# Replacing residues in a nanobody against an immunity protein 63 domain

The starting design is a nanobody that sits against a helix and nearby loops of an immunity protein 63 domain-containing protein from Alphaproteobacteria. All structures and outcomes here come from a prediction model, and real binding may differ.

Target: MTESEQPTKADLDRSARALLAFLERNLHERLFDYPFGSSYPKNSCESVSLIHTYLLEEKYRLGNVRIIKGTNRRHEHHLWVMADDLIYDLTAHQFPSREPVIGALADKFLLDEYPDWSFETNRDFVDRDEVIALYRAGVIPF

Starting nanobody: EVQLVESGGGLVQAGGSLRLSCVASGIERLSDVSAWYRQPPGNERDWVATIYKDKLIYADSVKGRFTVSRDNAKNTLYLQMNSLEPEDTATYYCWDDTGNIWGQGTLVTVSS

Predicted structure:
């Protein structure tokens, strides 16, 4: 295992896929009760973005992970994650004909549908300590 | 000083059973999250089972054969291993979230 190594895009994508698989498994196995987890991928974009962010920061010690909060014309919100300039949206498949977004430099749907966006800085919705404990305990793969 | 000490490992024939214990000292109680890992010879440490509050969670490879439990009065975490297979051969480690601490491990060898 390499020490002090900065993650590659491939590392970040692999972690995102592991988390995605867990989120799907958790829908049926209910291993971790996070807000709106029972309706995943619907209504869970804030929870999932927080979980993903905490794991990126814990595993890779990243200081540049941002949660994007986009607002559409109906004043509905959607949240996703950016690590550097890479887009991750593990709840994108809540939208018709969409697949999870893993490590994209741009996503036309998010730009077109959520052009009014800001950085979300409030992290109270999901308990960071609980996510990290479950990650360290092997329950949440990443 | 907080310590976790595993015991109960040994040599067992395939199909046999072992019960591992992990006793915590230097803390008043194990946290809400405790786990067992194992490290097969020459391989990385693999997750085995977790106790998370009232939930018992297992790796697919051990589900149905292993049972994790704990006794808060004895500050002890247990792993009951049944229907052991040679692939279960490993050093088994306990872990607890209270300081992110590990035990020294106990060796389990399953012979064919």
């Amino acid at each position: 295992m390499t020490e002090s190594e900065q993650p590659t895009k491939a590392d970040l994508d692999r972690s995102a896929r592991a988390l995605l698989a867990f989120l799907e498994r958790n829908l049926h196995e209910r291993l971790f009760d996070y807000p709106f987890g029972s309706s995943y991928p619907k209504n869970s974009c804030e929870s999932v973005s927080l979980i993903h962010t905490y794991l990126l920061e814990e595993k890779y010690r990243l200081g540049n992970v941002r949660i994007i909060k986009g607002t559409n014309r109906r004043h509905e919100h959607h949240l996703w994650v950016m690590a550097d300039d890479l887009i991750y949206d593990l709840t994108a498949h809540q939208f018709p004909s969409r697949e999870p977004v893993i490590g994209a430099l741009a996503d036309k749907f998010l730009l077109d549908e959520y052009p009014d966006w800001s950085f979300e800085t409030n992290r109270d919705f999901v308990d960071r300590d609980e996510v990290i404990a479950l990650y360290r305990a092997g329950v949440i793969p990443f | 000083e907080v310590q976790l000490v595993e015991s109960g490992g040994g040599l067992v024939q395939a199909g046999g059973s072992l019960r591992l214990s992990c006793v915590a000292s230097g803390i008043e109680r194990l946290s809400d999250v405790s786990a067992w890992y194992r490290q097969p010879p020459g391989n990385e440490r693999d997750w085995v089972a977790t106790i998370y509050k009232d939930k018992l969670i297992y790796a697919d490879s051990v589900k149905g054969r292993f049972t994790v439990s704990r006794d808060n009065a004895k500050n002890t975490l247990y792993l009951q291993m049944n229907s052991l297979e040679p692939e279960d051969t490993a050093t088994y480690y306990c872990w607890d979230d209270t300081g992110n601490i590990w035990g020294q491990g106990t060796l389990v060898t399953v012979s064919s």

Numbering is sequential along each chain. The nanobody's V33, A35, W95, D97 and N100 cover the target helix at A133, R136 and A137, while its Y37, W47 and T50 hydrogen-bond to the backbone there. In CDR2, Y52 and K53 engage target E130, and K55 and I57 rest on target L31. Each mutant is compared with the parent sequence, the best design so far.

1. Q: If D54T/W95N were made, would you expect a stronger or weaker binder? A: Much weaker, by prediction. In the parent, CDR2's D54 has no steady contact and CDR3's W95 lies against target R136 and A137. The mutant has no reliable pose, and the two replacements' effects cannot be separated.

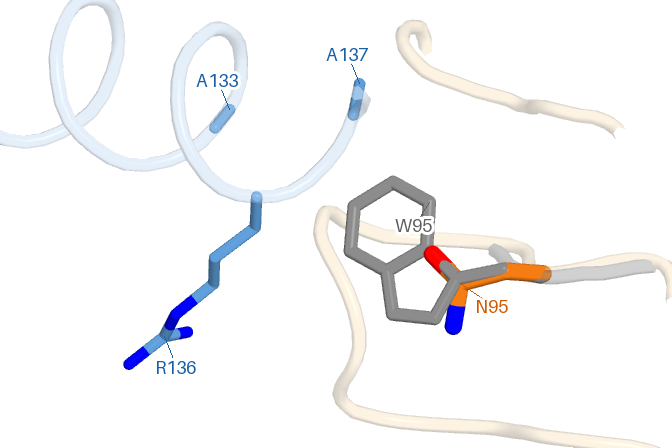
W95N overlaid on the parent's pose near target A133, R136 and A137, with the old side chain gray, the new one orange and target residues blue. Only one of the repeated predictions is pictured each time, with dashes for its possible hydrogen bonds; the text follows the consensus of the predictions, so the two can differ.

2. Q: Is Y52W harmful or helpful to the modelled complex? A: Very harmful. Y52 hydrogen-bonds to target E130 and presses against E130 and L134. Tryptophan is bulkier and lacks the hydroxyl, which may be why the model cannot place this mutant confidently.

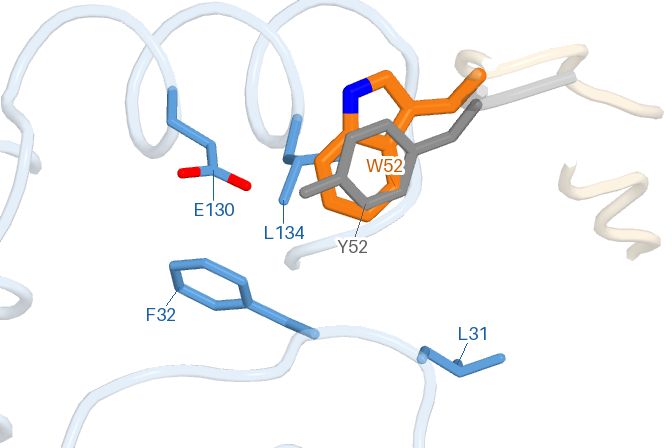
Y52W beside target L31, E130 and L134.

3. Q: How does A35Q/Y52R/Y58V alter the predicted interaction? A: It is greatly diminished, with no dependable pose. Glutamine may crowd the spot where CDR1's A35 meets target A137, and arginine removes the ring at 52. Y58 has no steady contact to lose. No single replacement can be blamed.

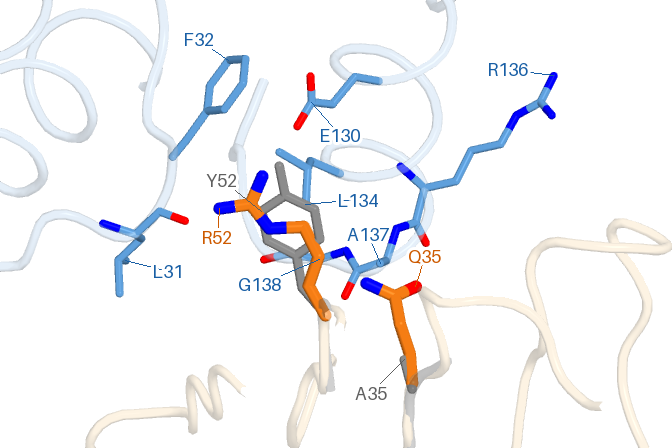
Y52R and A35Q overlaid on the parent's pose near target E130, L134 and A137.

4. Q: What is the net effect of V33K on predicted binding? A: A large loss. V33 rests on target A133, and with lysine the pose becomes uncertain. A long, charged side chain probably suits this small nonpolar surface poorly.

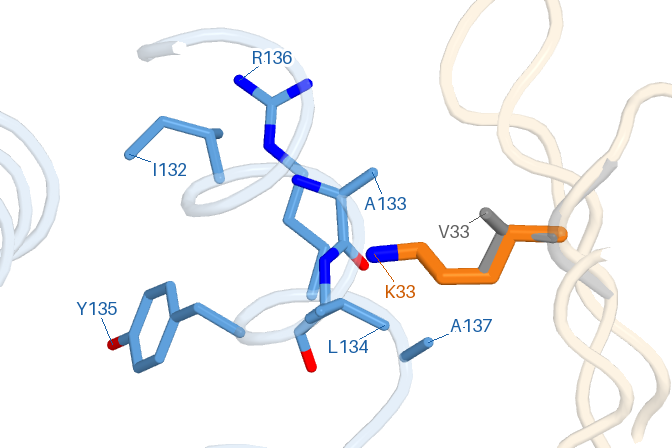
V33K overlaid on the parent's pose near target A133, L134 and A137.

5. Q: Would A35S/Y52K/I57M make a stronger or weaker binder? A: Much weaker, the model predicts, and it finds no convincing pose. The parent's A35 touches target A137, Y52 holds E130, and I57 lies on L31 and V139. Losing the tyrosine is a plausible cause, though all three contacts are altered together.

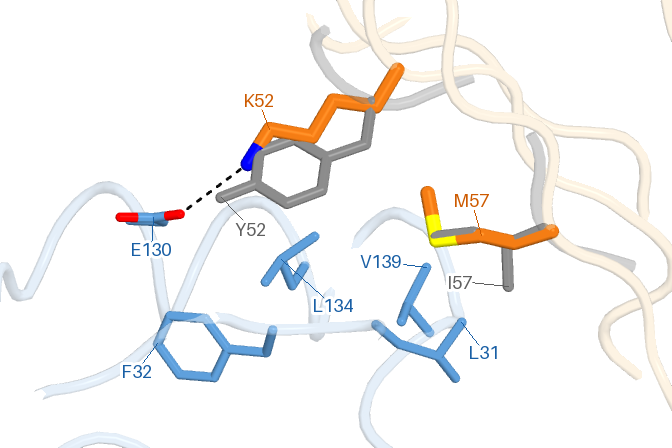
Y52K and I57M among target L31, E130, L134 and V139.

6. Q: Does V33I/K53R/D97N harm or help the modelled complex? A: It helps. I33 keeps valine's contact with target A133 and also reaches L134 and A137. R53 preserves the salt bridge to E130, and N97 touches A133 as aspartate did. Fuller nonpolar packing at 33 is a likely contributor, but it is not tested alone. This mutant becomes the parent.

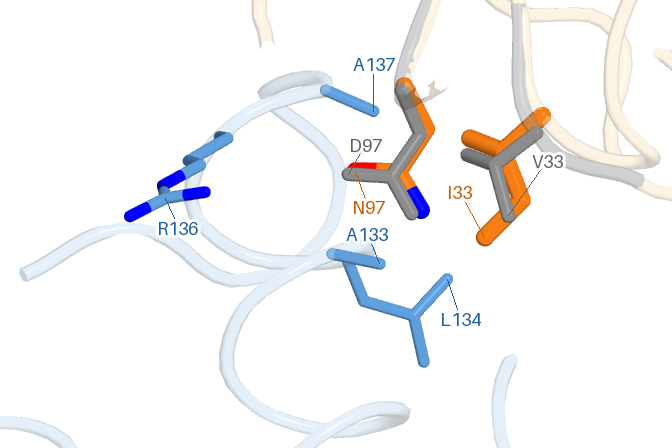
V33I and D97N against target A133, L134 and A137.

7. Q: What does T50V/N97D do to the predicted interaction? A: It greatly enhances it. V50 gives up threonine's hydrogen bond to the target's A137 backbone and nestles against A137 and V139. The restored D97 moves from target A133 to a salt bridge with R136.

The pose shifts too. The nanobody's Y37 trades backbone hydrogen bonds with target R136 and G138 for one with A137, while W47 switches its bond from A137 to G138 and picks up L31. The gain may reflect this whole rearrangement, and both replacements carry forward.

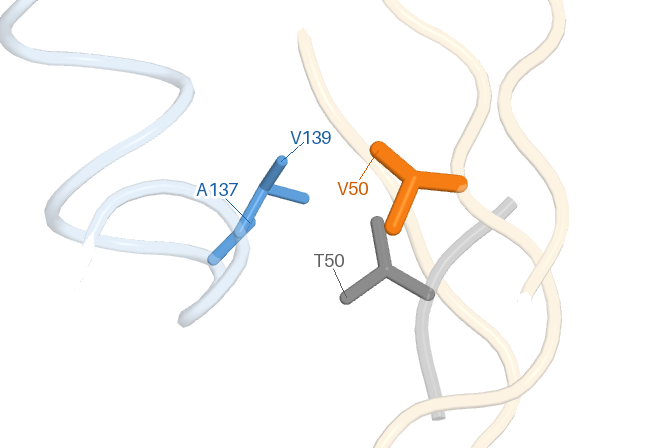
T50V beside target A137 and V139.

8. Q: What is the net effect of I33F on predicted binding? A: A loss. F33 still touches target A133 and A137 but no longer L134. The nanobody's V50 also loses A137 and V139, and W95 loses R136, suggesting that the ring is too bulky to let its neighbors settle.

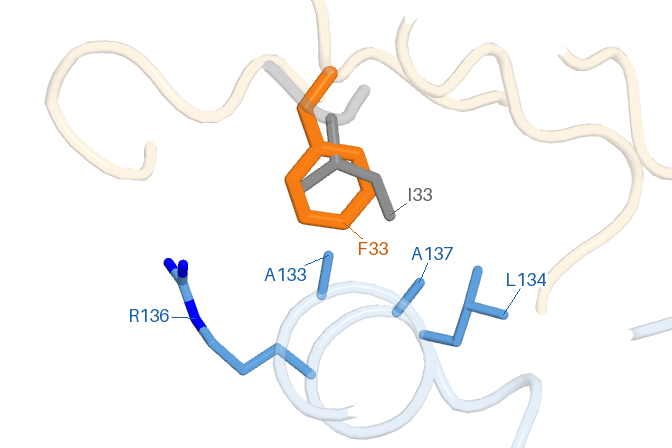
I33F near target A133, L134 and A137.

9. Q: With I33M/Y52F/R53L, would you expect a stronger or weaker binder? A: Much weaker in the model, with no trustworthy pose. In the parent, I33 covers target A133, L134 and A137, Y52 leans on E130 and A133, and R53 only grazes D127 and D129. Removing a hydroxyl and a positive charge may suit this acidic stretch poorly, but the reshaped position 33 could also matter.

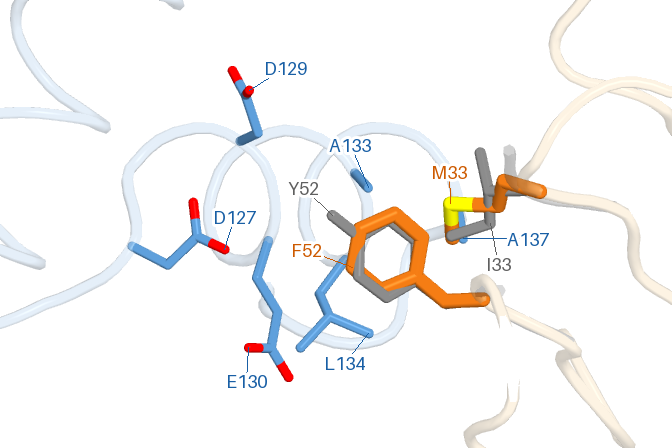
I33M and Y52F near target E130, A133, L134 and A137.

10. Q: Is W95N alone harmful or helpful to the modelled complex? A: Helpful. The tryptophan's contacts with target R136 and A137 disappear, and asparagine makes no steady ones. The nanobody's Y37 now presses on A137, while V50 loses its packing there and D97 loses its salt bridge to R136. These contacts do not readily explain the gain. W95N fared badly in mutant 1, but with D54T and a different parent. Here it carries forward.

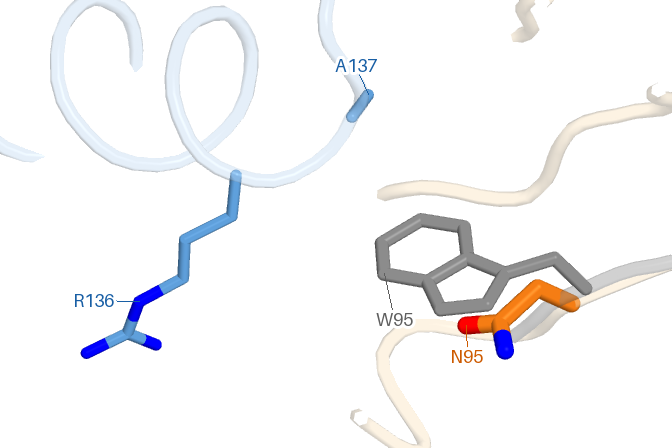
W95N beside target R136 and A137.

11. Q: How does Y52R alter the predicted interaction? A: It is sharply diminished, and the pose is unresolved. The parent's Y52 hydrogen-bonds to the target's E130 backbone and lies against E130 and A133. Arginine might seem a match for the nearby acids, but positive charge apparently cannot replace the tyrosine's fit.

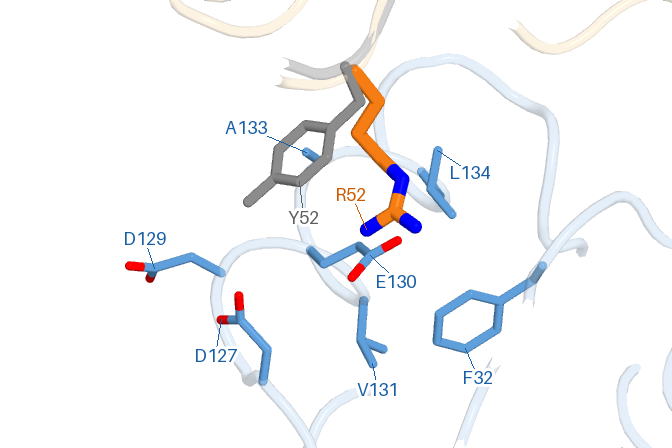
Y52R overlaid on the parent's pose near target D127, E130 and A133.

12. Q: What is the net effect of R53I/K55R/I57Y on predicted binding? A: A large loss. I53 forfeits the salt bridge that R53 now makes with target D127. R55 keeps lysine's bridge to E130 and adds a hydrogen bond to the target's D33 backbone. Y57 stays on L134, swaps L31 for F32 and hydrogen-bonds to E130, while V50 regains A137. The lost D127 and L31 contacts may outweigh these additions.

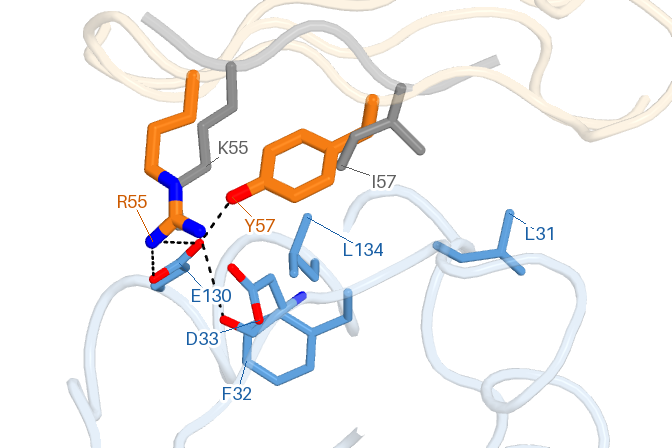
I57Y and K55R among target L31, F32, D33, E130 and L134.

13. Q: Would I33L/V50A/K55R give a stronger or weaker binder? A: Far weaker, as computed, with no settled pose. Leucine moves the branch point of the side chain covering target A133, L134 and A137. Alanine shrinks V50, which only brushes the target. Since R55 can still reach E130 in mutant 12, the nonpolar replacements are plausible suspects, though neither is isolated.

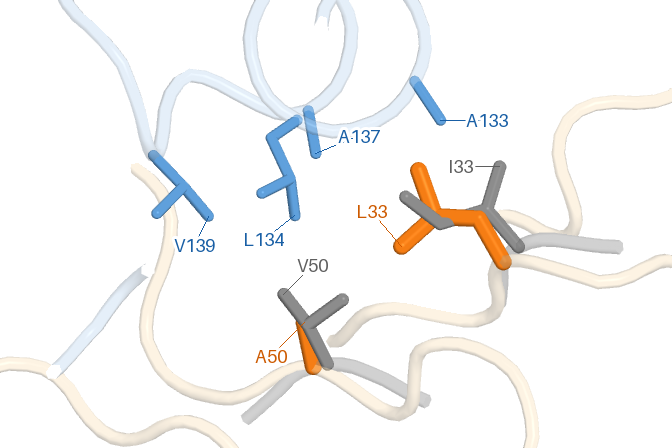
I33L and V50A near target A133, L134, A137 and V139.

14. Q: Does K55H harm or help the modelled complex? A: It does substantial harm, leaving the placement uncertain. K55 forms a salt bridge with target E130, which the shorter, mostly uncharged histidine probably cannot sustain.

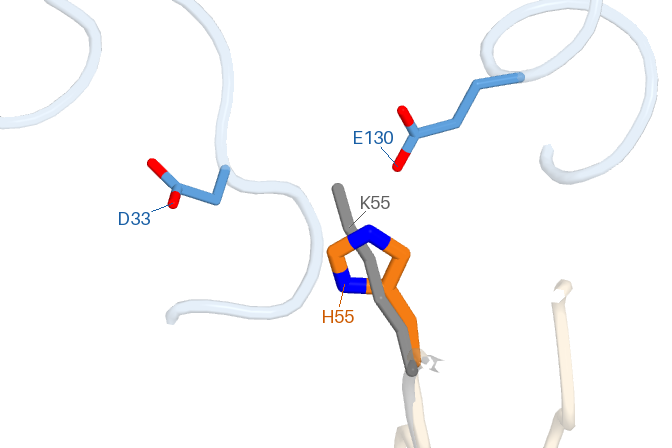
K55H overlaid on the parent's pose near target D33 and E130.

15. Q: How does R53Q/K55T/I57V change the predicted interaction? A: It is greatly diminished, and no clear pose emerges. The mutant removes the charges paired with target D127 and E130 and trims the side chain resting on L31 and L134. Any of these could contribute.

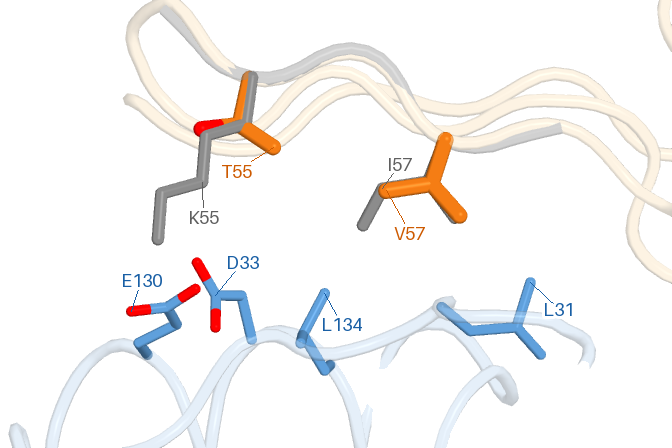
I57V and K55T overlaid on the parent's pose near target L31, E130 and L134.

16. Q: What is the net effect of Y52S on predicted binding? A: A large loss, without a reliable pose. Serine keeps a hydroxyl, but is probably too short to reach the target's E130 backbone or cover A133 as tyrosine does.

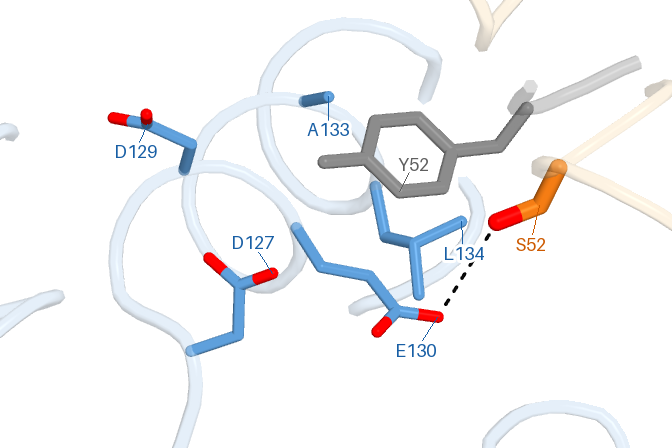
Y52S near target E130, A133 and L134.

The best design is mutant 10, which carries V33I/T50V/K53R/W95N relative to the start. It is predicted to bind far better, with a confidently modelled interface.

Final nanobody: EVQLVESGGGLVQAGGSLRLSCVASGIERLSDISAWYRQPPGNERDWVAVIYRDKLIYADSVKGRFTVSRDNAKNTLYLQMNSLEPEDTATYYCNDDTGNIWGQGTLVTVSS

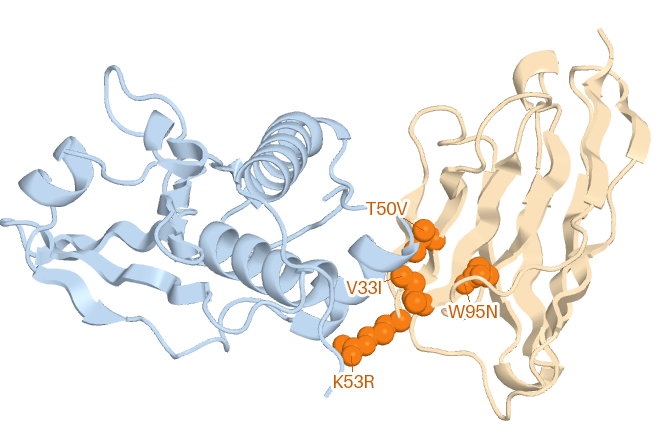
The final complex, with the target pale blue, the nanobody pale orange and side chains that differ from the start as orange spheres.

For this target, the predictions favor compact nonpolar side chains on the helix and positive charges by its acidic end. On the nanobody, that means I33 over target A133, L134 and A137, I57 on L31 and L134, R53 paired with D127, and K55 paired with E130. Tyrosine is preferred at 52, where it combines packing with a hydrogen bond to E130. Framework residues Y37, W47 and K63 hold the target backbone at A137, G138 and E29, respectively. The nanobody's D60 sits near the like-charged target E29, a possible liability that remains untested.

In the final setting, the predictions also favor valine at 50 and asparagine at 95, though neither makes much direct contact. They argue against lysine or a bulky ring at 33, replacing Y52, and removing the positive charge at 55 or, less certainly, at 53.